User: An exposed methionine, with a second one beside it and charged residues all around, marks this site on a YhcH/YjgK/YiaL family protein from Sutterellaceae. The binder is a helical minibinder of 86 residues.

Target: MISGTLSEWKNLKSYLPEVFSRAFAYLAAHGGDLETGRHEIEGSAFYVNVEEGMTRPASDRKFEAHARYIDIQLLLEGDERQDFITHANHLTPTDDRLERDDIAFYPDLDPAETVTMKPGDFAIYFPGERHAPNLAVTGPAMHKKAVFKIRADLAEL

Starting binder: SAYERLLRKAERAANYFPNPKESLEEMKGYIEQIDNKTLKRFRRWISREARDVEIVRRDGGKEADDLFDLYEQADELAGEELKRRA

This is the structural model for those sequences.
């Protein structure tokens, strides 16, 4: 898991796979003109979902993980809390959709860490990392984010 | 395909609303507390989400039906609240 803010990305980019810089460059080139929905950058291998929604209380958190794709979650509007677990996943999913959808949901049994996000903040989740997104910071509210999906082989050196 | 992506979106969204009655109560509370500008934005969002689920509803099973009903009821509540404030 990696978190930060776009204003500091210049300090991180040389230590990370080039495809992550391509994600932020795509967003900068399309700025405030991205509509909600899916936008393909390299077909199914690299795309972004622009999502709007309502944040939920942390008591309702749902942990998910992916097997084939890296998530870059970048907040565009509002605020969002995300909870995550930094150690290896040892749990059996309660709902396993990995083959069809590259997502599985897990029981809420392990202690989690928390990040709070404002517009321009990002969180990067690697395959196998459990995370609970879409949580309210102070109370349920509207938010908008870009969720980049990067097939893990594109990040290999 | 675009259809399959909408279906997958609906299936994932249903995991975030496992208790539709509780979710509707939370949305009702939010609708009652926000200003008119935010309430109009919420209504545009929920209306579009309901339309997206409706497109794939036949293939999404009970979970898609429950999600559609939640979104449609929330849209109705938002519309009624705007009228009440007018």
């Amino acid at each position: 898991m990696i978190s930060g803010t776009l204003s500091e990305w210049k300090n991180l980019k040389s230590y990370l796979p080039e495809v992550f810089s391509r994600a932020f460059a795509y967003l900068a080139a399309h700025g405030g003109d991205l509509e909600t929905g899916r936008h393909e950058i390299e077909g199914s291998a690299f795309y972004v979902n622009v999502e709007e929604g309502m944040t939920r209380p942390a008591s309702d958190r749902k942990f998910e993980a992916h097997a084939r794709y890296i998530d870059i979650q970048l907040l565009l509007e509002g605020d969002e809390r995300q909870d995550f677990i930094t150690h290896a996943n040892h749990l059996t999913p309660t709902d396993d959709r990995l083959e069809r959808d590259d997502i599985a949901f897990y029981p809420d049994l392990d202690p989690a860490e928390t990040v709070t996000m404002k517009p321009g903040d990002f969180a990067i989740y690697f395959p196998g990392e459990r995370h609970a997104p879409n949580l309210a910071v102070t109370g349920p509210a509207m938010h908008k984010k870009a969720v980049f999906k990067i097939r893990a082989d594109l990040a290999e050196l | 395909s675009a259809y399959e992506r909408l279906l997958r979106k609906a299936e994932r969204a249903a995991n975030y609303f496992p208790n539709p009655k509780e979710s509707l109560e939370e949305m009702k509370g939010y609708i009652e507390q926000i200003d008119n500008k935010t309430l109009k934005r919420f209504r545009r969002w929920i209306s579009r989400e309901a339309r997206d689920v409706e497109i794939v509803r036949r293939d999404g099973g009970k979970e898609a039906d429950d999600l559609f009903d939640l979104y449609e009821q929330a849209d109705e509540l938002a519309g009624e609240e705007l009228k009440r404030r007018a």

How should I read each round of substitutions?

Reply: Each is compared with the working design, the best binder up to that point. All structures and binding effects here come from computation, not measurement.

User: The first round is E to W at position 26, in the binder's second helix. E26 lies against target P57, near target D60. Is this a gain-of-affinity substitution?

Reply: Yes, predicted affinity improves greatly. W26 keeps P57 and also reaches target M54, R56 and P140. The gain probably comes from covering this largely nonpolar patch with a broad ring while removing a negative charge near D60. W26 enters the working design.

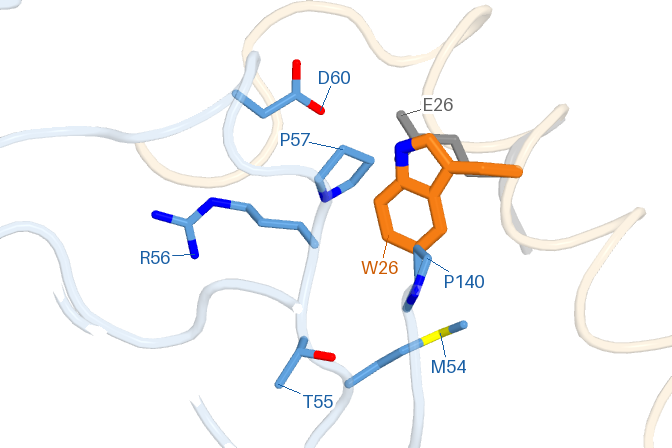
E to W at position 26, with the old side chain gray, the new one orange, and target residues including M54, R56, P57 and P140 blue. Each close-up shows one of several predicted models, with close polar atoms joined by dashes; the text follows the consensus of the predictions, so the two can differ.

User: Next, in the first helix, come R to Q at position 8 and N to Y at position 15. R8 forms a salt bridge with target D101 beside R100, while N15 hydrogen-bonds to target D95 and touches K62 and F105. What do they do to binding?

Reply: Nothing notable; predicted binding holds steady. Q8 hydrogen-bonds to D101, and Y15 keeps D95 and F105 while trading K62 for target R97. Losing the salt bridge may be offset by less repulsion from R100. Neither substitution is kept.

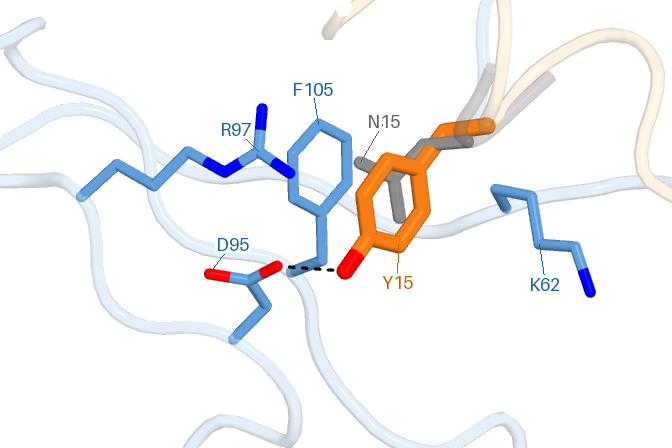
N to Y at position 15, beside target K62, D95, R97 and F105.

User: Now take N to H at position 15, that same neighbor of D95, with E to K at position 22, where the second helix holds a glutamate near target D60. Before I order the pair, does it hurt binding?

Reply: No, it is predicted to help. H15 retains the asparagine's contacts and also rests against D95, while K22 forms a salt bridge with D60. Turning repulsion into attraction is a plausible cause, though neither change is isolated. Both are carried forward.

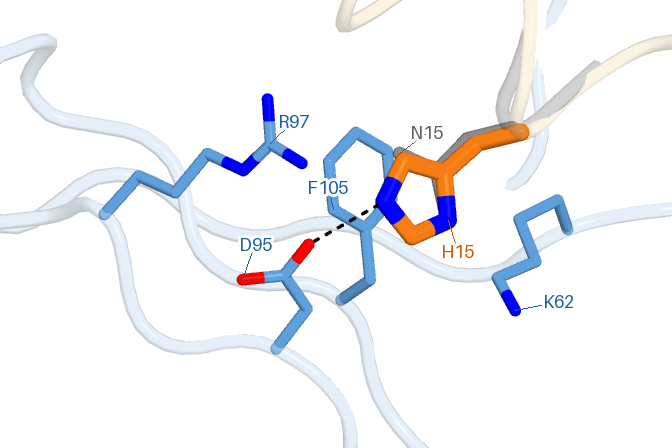
N to H at position 15, beside target K62, D95, R97 and F105.

User: Binder Y16 touches target R56, K62 and F105 and hydrogen-bonds to E64. Binder Y30 lies on target M54, P140, A141 and M142, hydrogen-bonding to the M142 backbone. Is binding preserved, improved, or reduced following Y to W at position 16 and Y to L at position 30?

Reply: Greatly reduced, in the prediction. W16 touches only R56, and L30 keeps its neighbors but cannot make the hydrogen bond. Both tyrosines seem to combine a fitting ring with a useful hydroxyl, and either loss could be responsible. The working design keeps them.

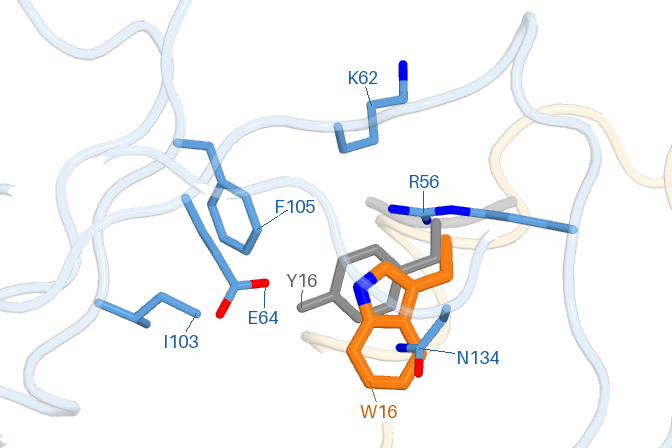
Y to W at position 16, near target R56, K62, E64 and F105.

User: In the third helix, R41 forms salt bridges with target E52 and E77 and leans on M142. Is R to D at position 41 a gain-of-affinity substitution?

Reply: No, computed affinity falls sharply. D41 makes no lasting contact with the target. The short, negative aspartate loses both salt bridges and is probably repelled by the two glutamates. R41 stays.

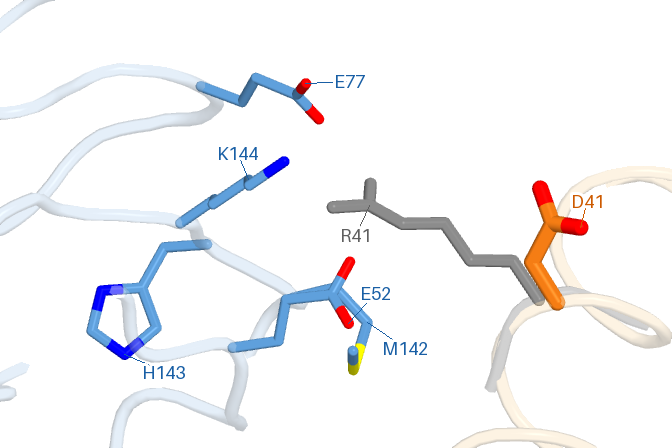
R to D at position 41, with target E52, E77 and M142.

User: E11, in the first helix, pairs with target R97 and R100, though it also sits near D101. What does E to R at position 11 do to binding?

Reply: It weakens predicted binding. R11 has a backbone hydrogen bond with R97, but the salt bridges are gone and its charge sits close to R100. The two target arginines apparently favor an acidic partner, so E11 stays.

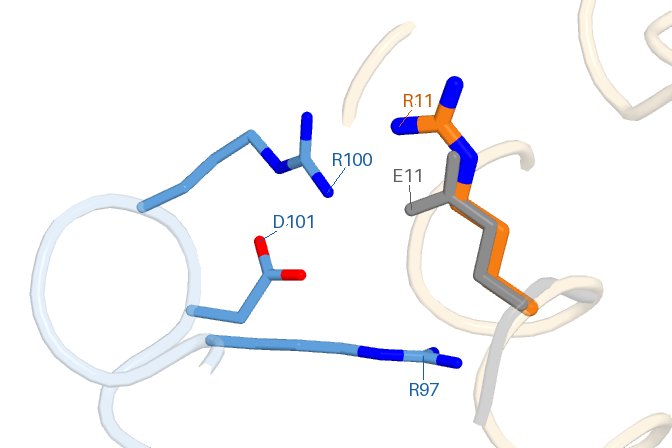
E to R at position 11, with target R97, R100 and D101.

User: Back to the tyrosines that bond to target E64 and the M142 backbone. Before I order Y to K at position 16 with Y to F at position 30, do they hurt binding?

Reply: Yes, modelled binding suffers. K16 keeps R56 and finds target N134 and the M54 backbone, but gives up K62, E64 and F105. F30 covers the same patch as before without the hydrogen bond. The new contacts seem not to repay these losses, and the pair is dropped.

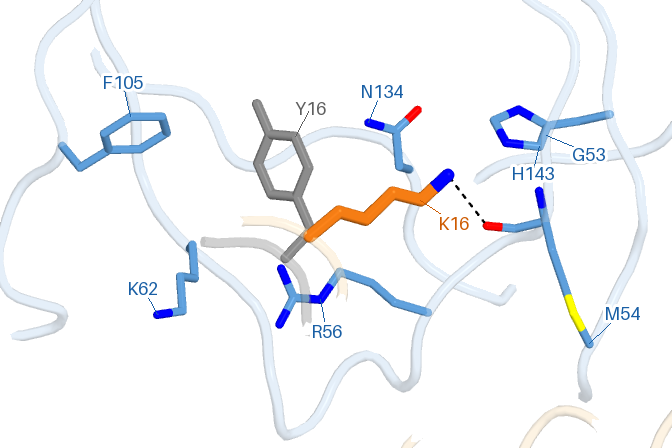
Y to K at position 16, near target M54, R56, F105 and N134.

User: Binder E11 pairs with target R97 and R100, and binder K22 with target D60. Is binding preserved, improved, or reduced following E to I at position 11 and K to A at position 22?

Reply: It is predicted to be much reduced. The binder cannot be placed reliably, so its new contacts are unknown. Removing salt bridges from two helices at once may leave too little to orient it. Neither change is kept.

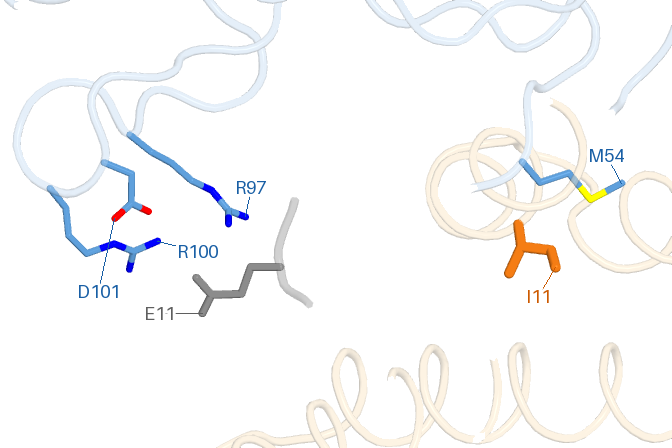
E to I at position 11, with the variant overlaid on the earlier design's pose near target R97, R100 and D101.

User: Is K to Y at position 22, replacing only the partner of target D60, a gain-of-affinity substitution?

Reply: No, expected affinity drops steeply. Y22 hydrogen-bonds to the backbone of target T55 and touches P140, but the binder shifts, and its H15 loses the bond to target D95. The lysine's salt bridge may help hold the better alignment. K22 remains.

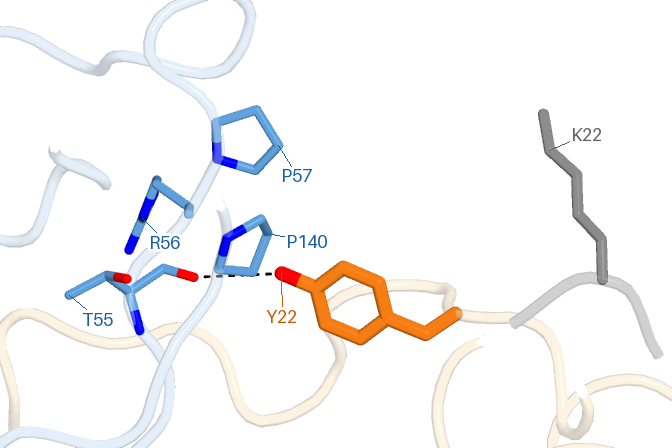
K to Y at position 22, with the old binder overlaid on the new pose near target T55, P57 and P140.

User: Next are R to S at position 41 and F to K at position 42. R41 bridges target E52 and E77, and F42 rests on target M54 and M142. What does this pair do to binding?

Reply: It weakens computed binding severely. S41 has no stable target contact, and K42 keeps only M142. The lost salt bridges echo the aspartate result, although a charge beside the methionines may cost something too. Both substitutions are discarded.

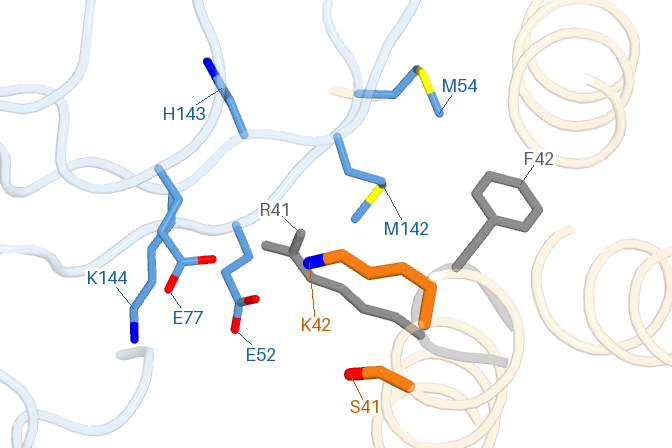
R to S at position 41 and F to K at position 42, with target E52, M54, E77 and M142.

User: Binder F17, in the loop after the first helix, touches target R56, and binder Y30 bonds to the target's M142 backbone. Before F to V at position 17 and Y to F at position 30 go on the order sheet, do they hurt binding?

Reply: Yes, binding is predicted to suffer. V17 falls out of contact, and F30 again sits on its patch without the hydrogen bond. Binder H15 also loses target D95. Both variants carrying F30 fare worse, which suggests the hydroxyl matters, but neither tests it alone. The working design stands.

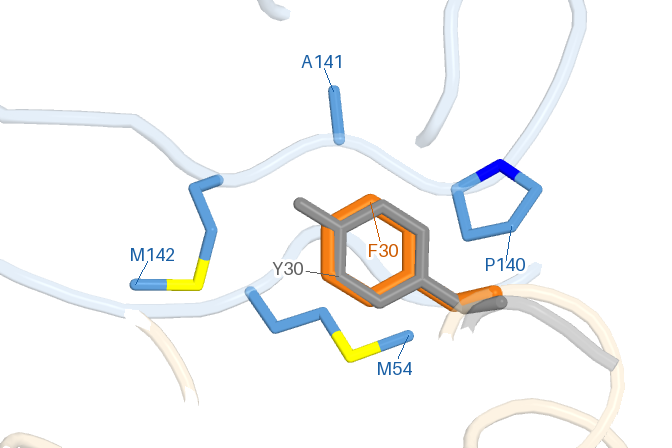
Y to F at position 30, against target M54, P140, A141 and M142.

User: Binder R12 lies on target I103 and F105, and binder Y16 reaches target R56, K62, E64 and F105. Is binding preserved, improved, or reduced following R to K at position 12 and Y to L at position 16?

Reply: Reduced, as modelled. K12 keeps I103 and gains a salt bridge with E64, while L16 touches only R56 and K62. Neither reaches F105, and the new charge pair apparently cannot make up for that and the tyrosine's hydrogen bonds. Neither is adopted.

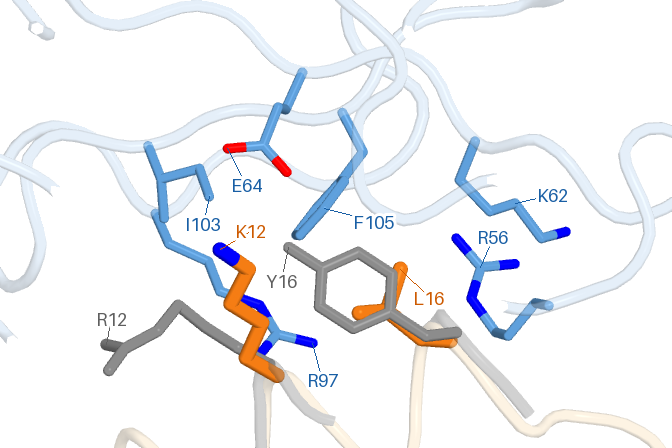
R to K at position 12 and Y to L at position 16, near target R56, E64, I103 and F105.

User: Consider R to Q at position 8, the partner of target D101, with Y to E at position 30, on the methionine patch. Does this pair gain affinity?

Reply: No, it reduces predicted affinity. Q8 only grazes target R38, and E30 just brushes target P140. Since Q8 is tolerated in an earlier pairing, the likelier cause is an acid replacing a ring on a nonpolar surface. R8 and Y30 stay.

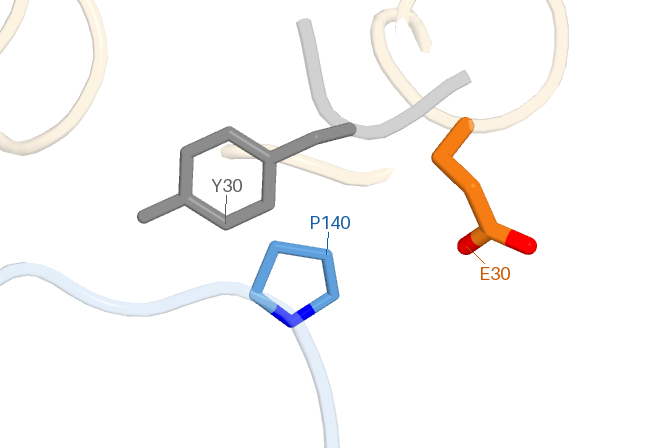
Y to E at position 30, with the old binder overlaid on the new pose beside target P140.

User: Binder H15 contacts target K62, D95 and F105. W45, in the third helix, spans target E52, G53, M54 and M142 and bonds to the E52 backbone. What do H to Q at position 15 and W to I at position 45 do to binding?

Reply: They weaken modelled binding greatly. Q15 retains F105 and the D95 hydrogen bond, but I45 touches only E52. Isoleucine lacks the indole's breadth and its NH donor, which probably matters, though the two changes are not separated. Both are set aside.

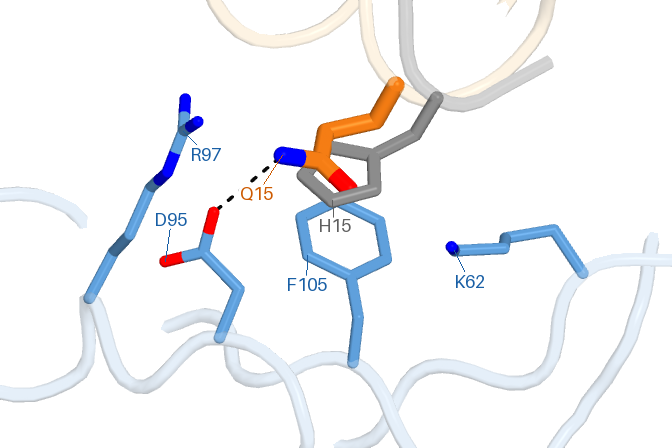
H to Q at position 15, beside target K62, D95, R97 and F105.

User: Also in the third helix, F42 rests on target M54 and M142, while A50 has no regular target contact. Before I order F to Y at position 42 with A to L at position 50, do they hurt binding?

Reply: No, they help predicted binding. Y42 covers the same methionines, and L50 stays out of contact. Farther away, binder R12 gains a salt bridge with target D101 and binder H15 a hydrogen bond to target K62, while binder E11 trades its salt bridge with target R97 for a backbone hydrogen bond. The local contacts do not explain the gain. Both join the working design.

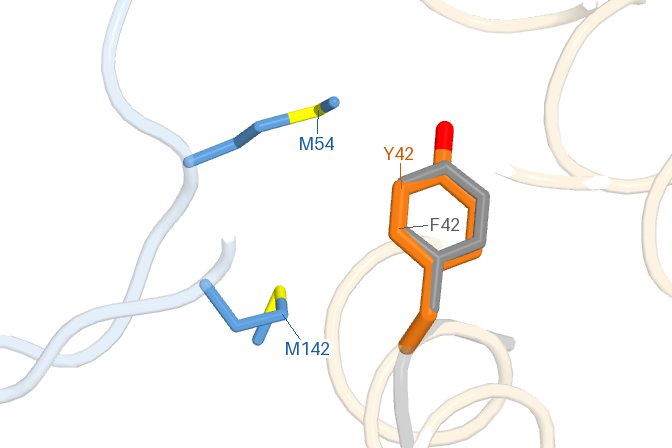
F to Y at position 42, against target M54 and M142.

User: Is binding preserved, improved, or reduced following Y to A at position 30 alone, where the ring covers target M54, P140, A141 and M142?

Reply: Heavily reduced, by prediction. A30 touches only P140 and makes no bond to M142. This single change shows the tyrosine's importance, most likely through both its ring and its hydroxyl. Y30 stays.

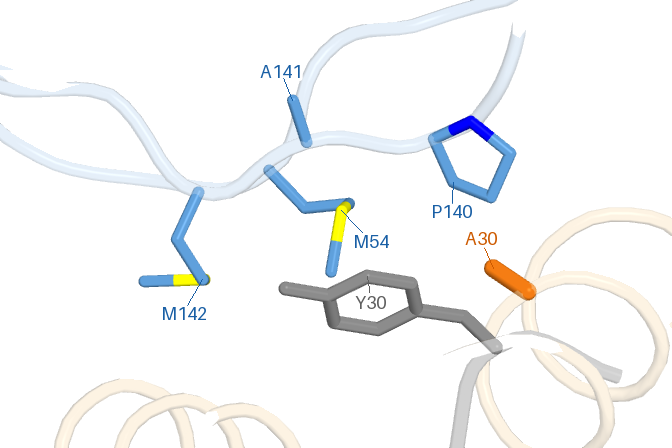
Y to A at position 30, with target M54, P140, A141 and M142.

User: Binder Y16 now contacts target R56, E64 and F105, and binder R41 still bridges target E52 and E77. Do Y to K at position 16 and R to L at position 41 gain affinity?

Reply: No, computed affinity is far lower. No trustworthy arrangement of the complex emerges, so new contacts cannot be described. Losing two anchors together is a reasonable explanation, given the earlier rounds at these positions. Neither change is kept.

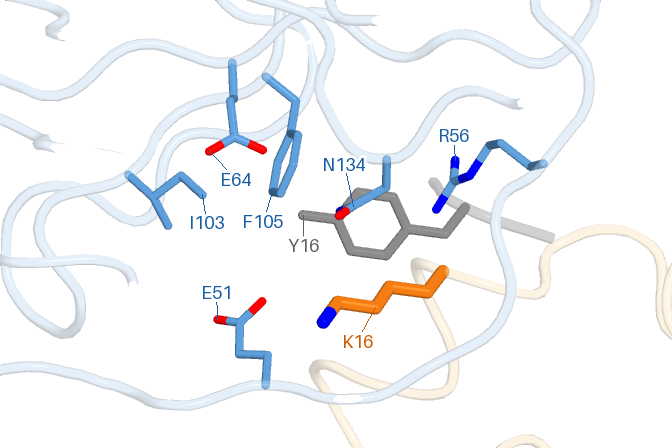
Y to K at position 16, near target R56, E64, F105 and N134.

User: Which design comes out best, and what does this target want from a binder?

Reply: The best carries H15, K22, W26, Y42 and L50. It is predicted to bind far better than the starting binder, with a confidently modelled interface.

Final binder: SAYERLLRKAERAAHYFPNPKKSLEWMKGYIEQIDNKTLKRYRRWISRELRDVEIVRRDGGKEADDLFDLYEQADELAGEELKRRA

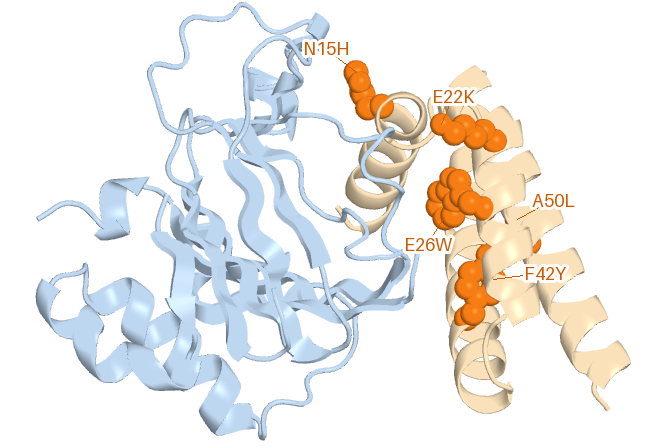
The whole final complex, with the target pale blue, the binder pale orange, and side chains that differ from the start as orange spheres.

The predictions favor large aromatics over the target's M54, P57, P140 and M142 surface: binder W26, Y30, W45 and a ring at 42. Single substitutions support W26 and Y30 most directly. Near target F105, they favor Y16, bonding to target E64, and a hydrogen-bonding residue such as H15 facing target D95.

Around these rings, they favor complementary charges: binder R41 for target E52 and E77, binder K22 for target D60, and binder E11 for target R100 and nearby R97. They disfavor reversing or removing those charges, placing acids on the nonpolar patch, and replacing the aromatics with side chains that cover less surface or lose their hydrogen bonds.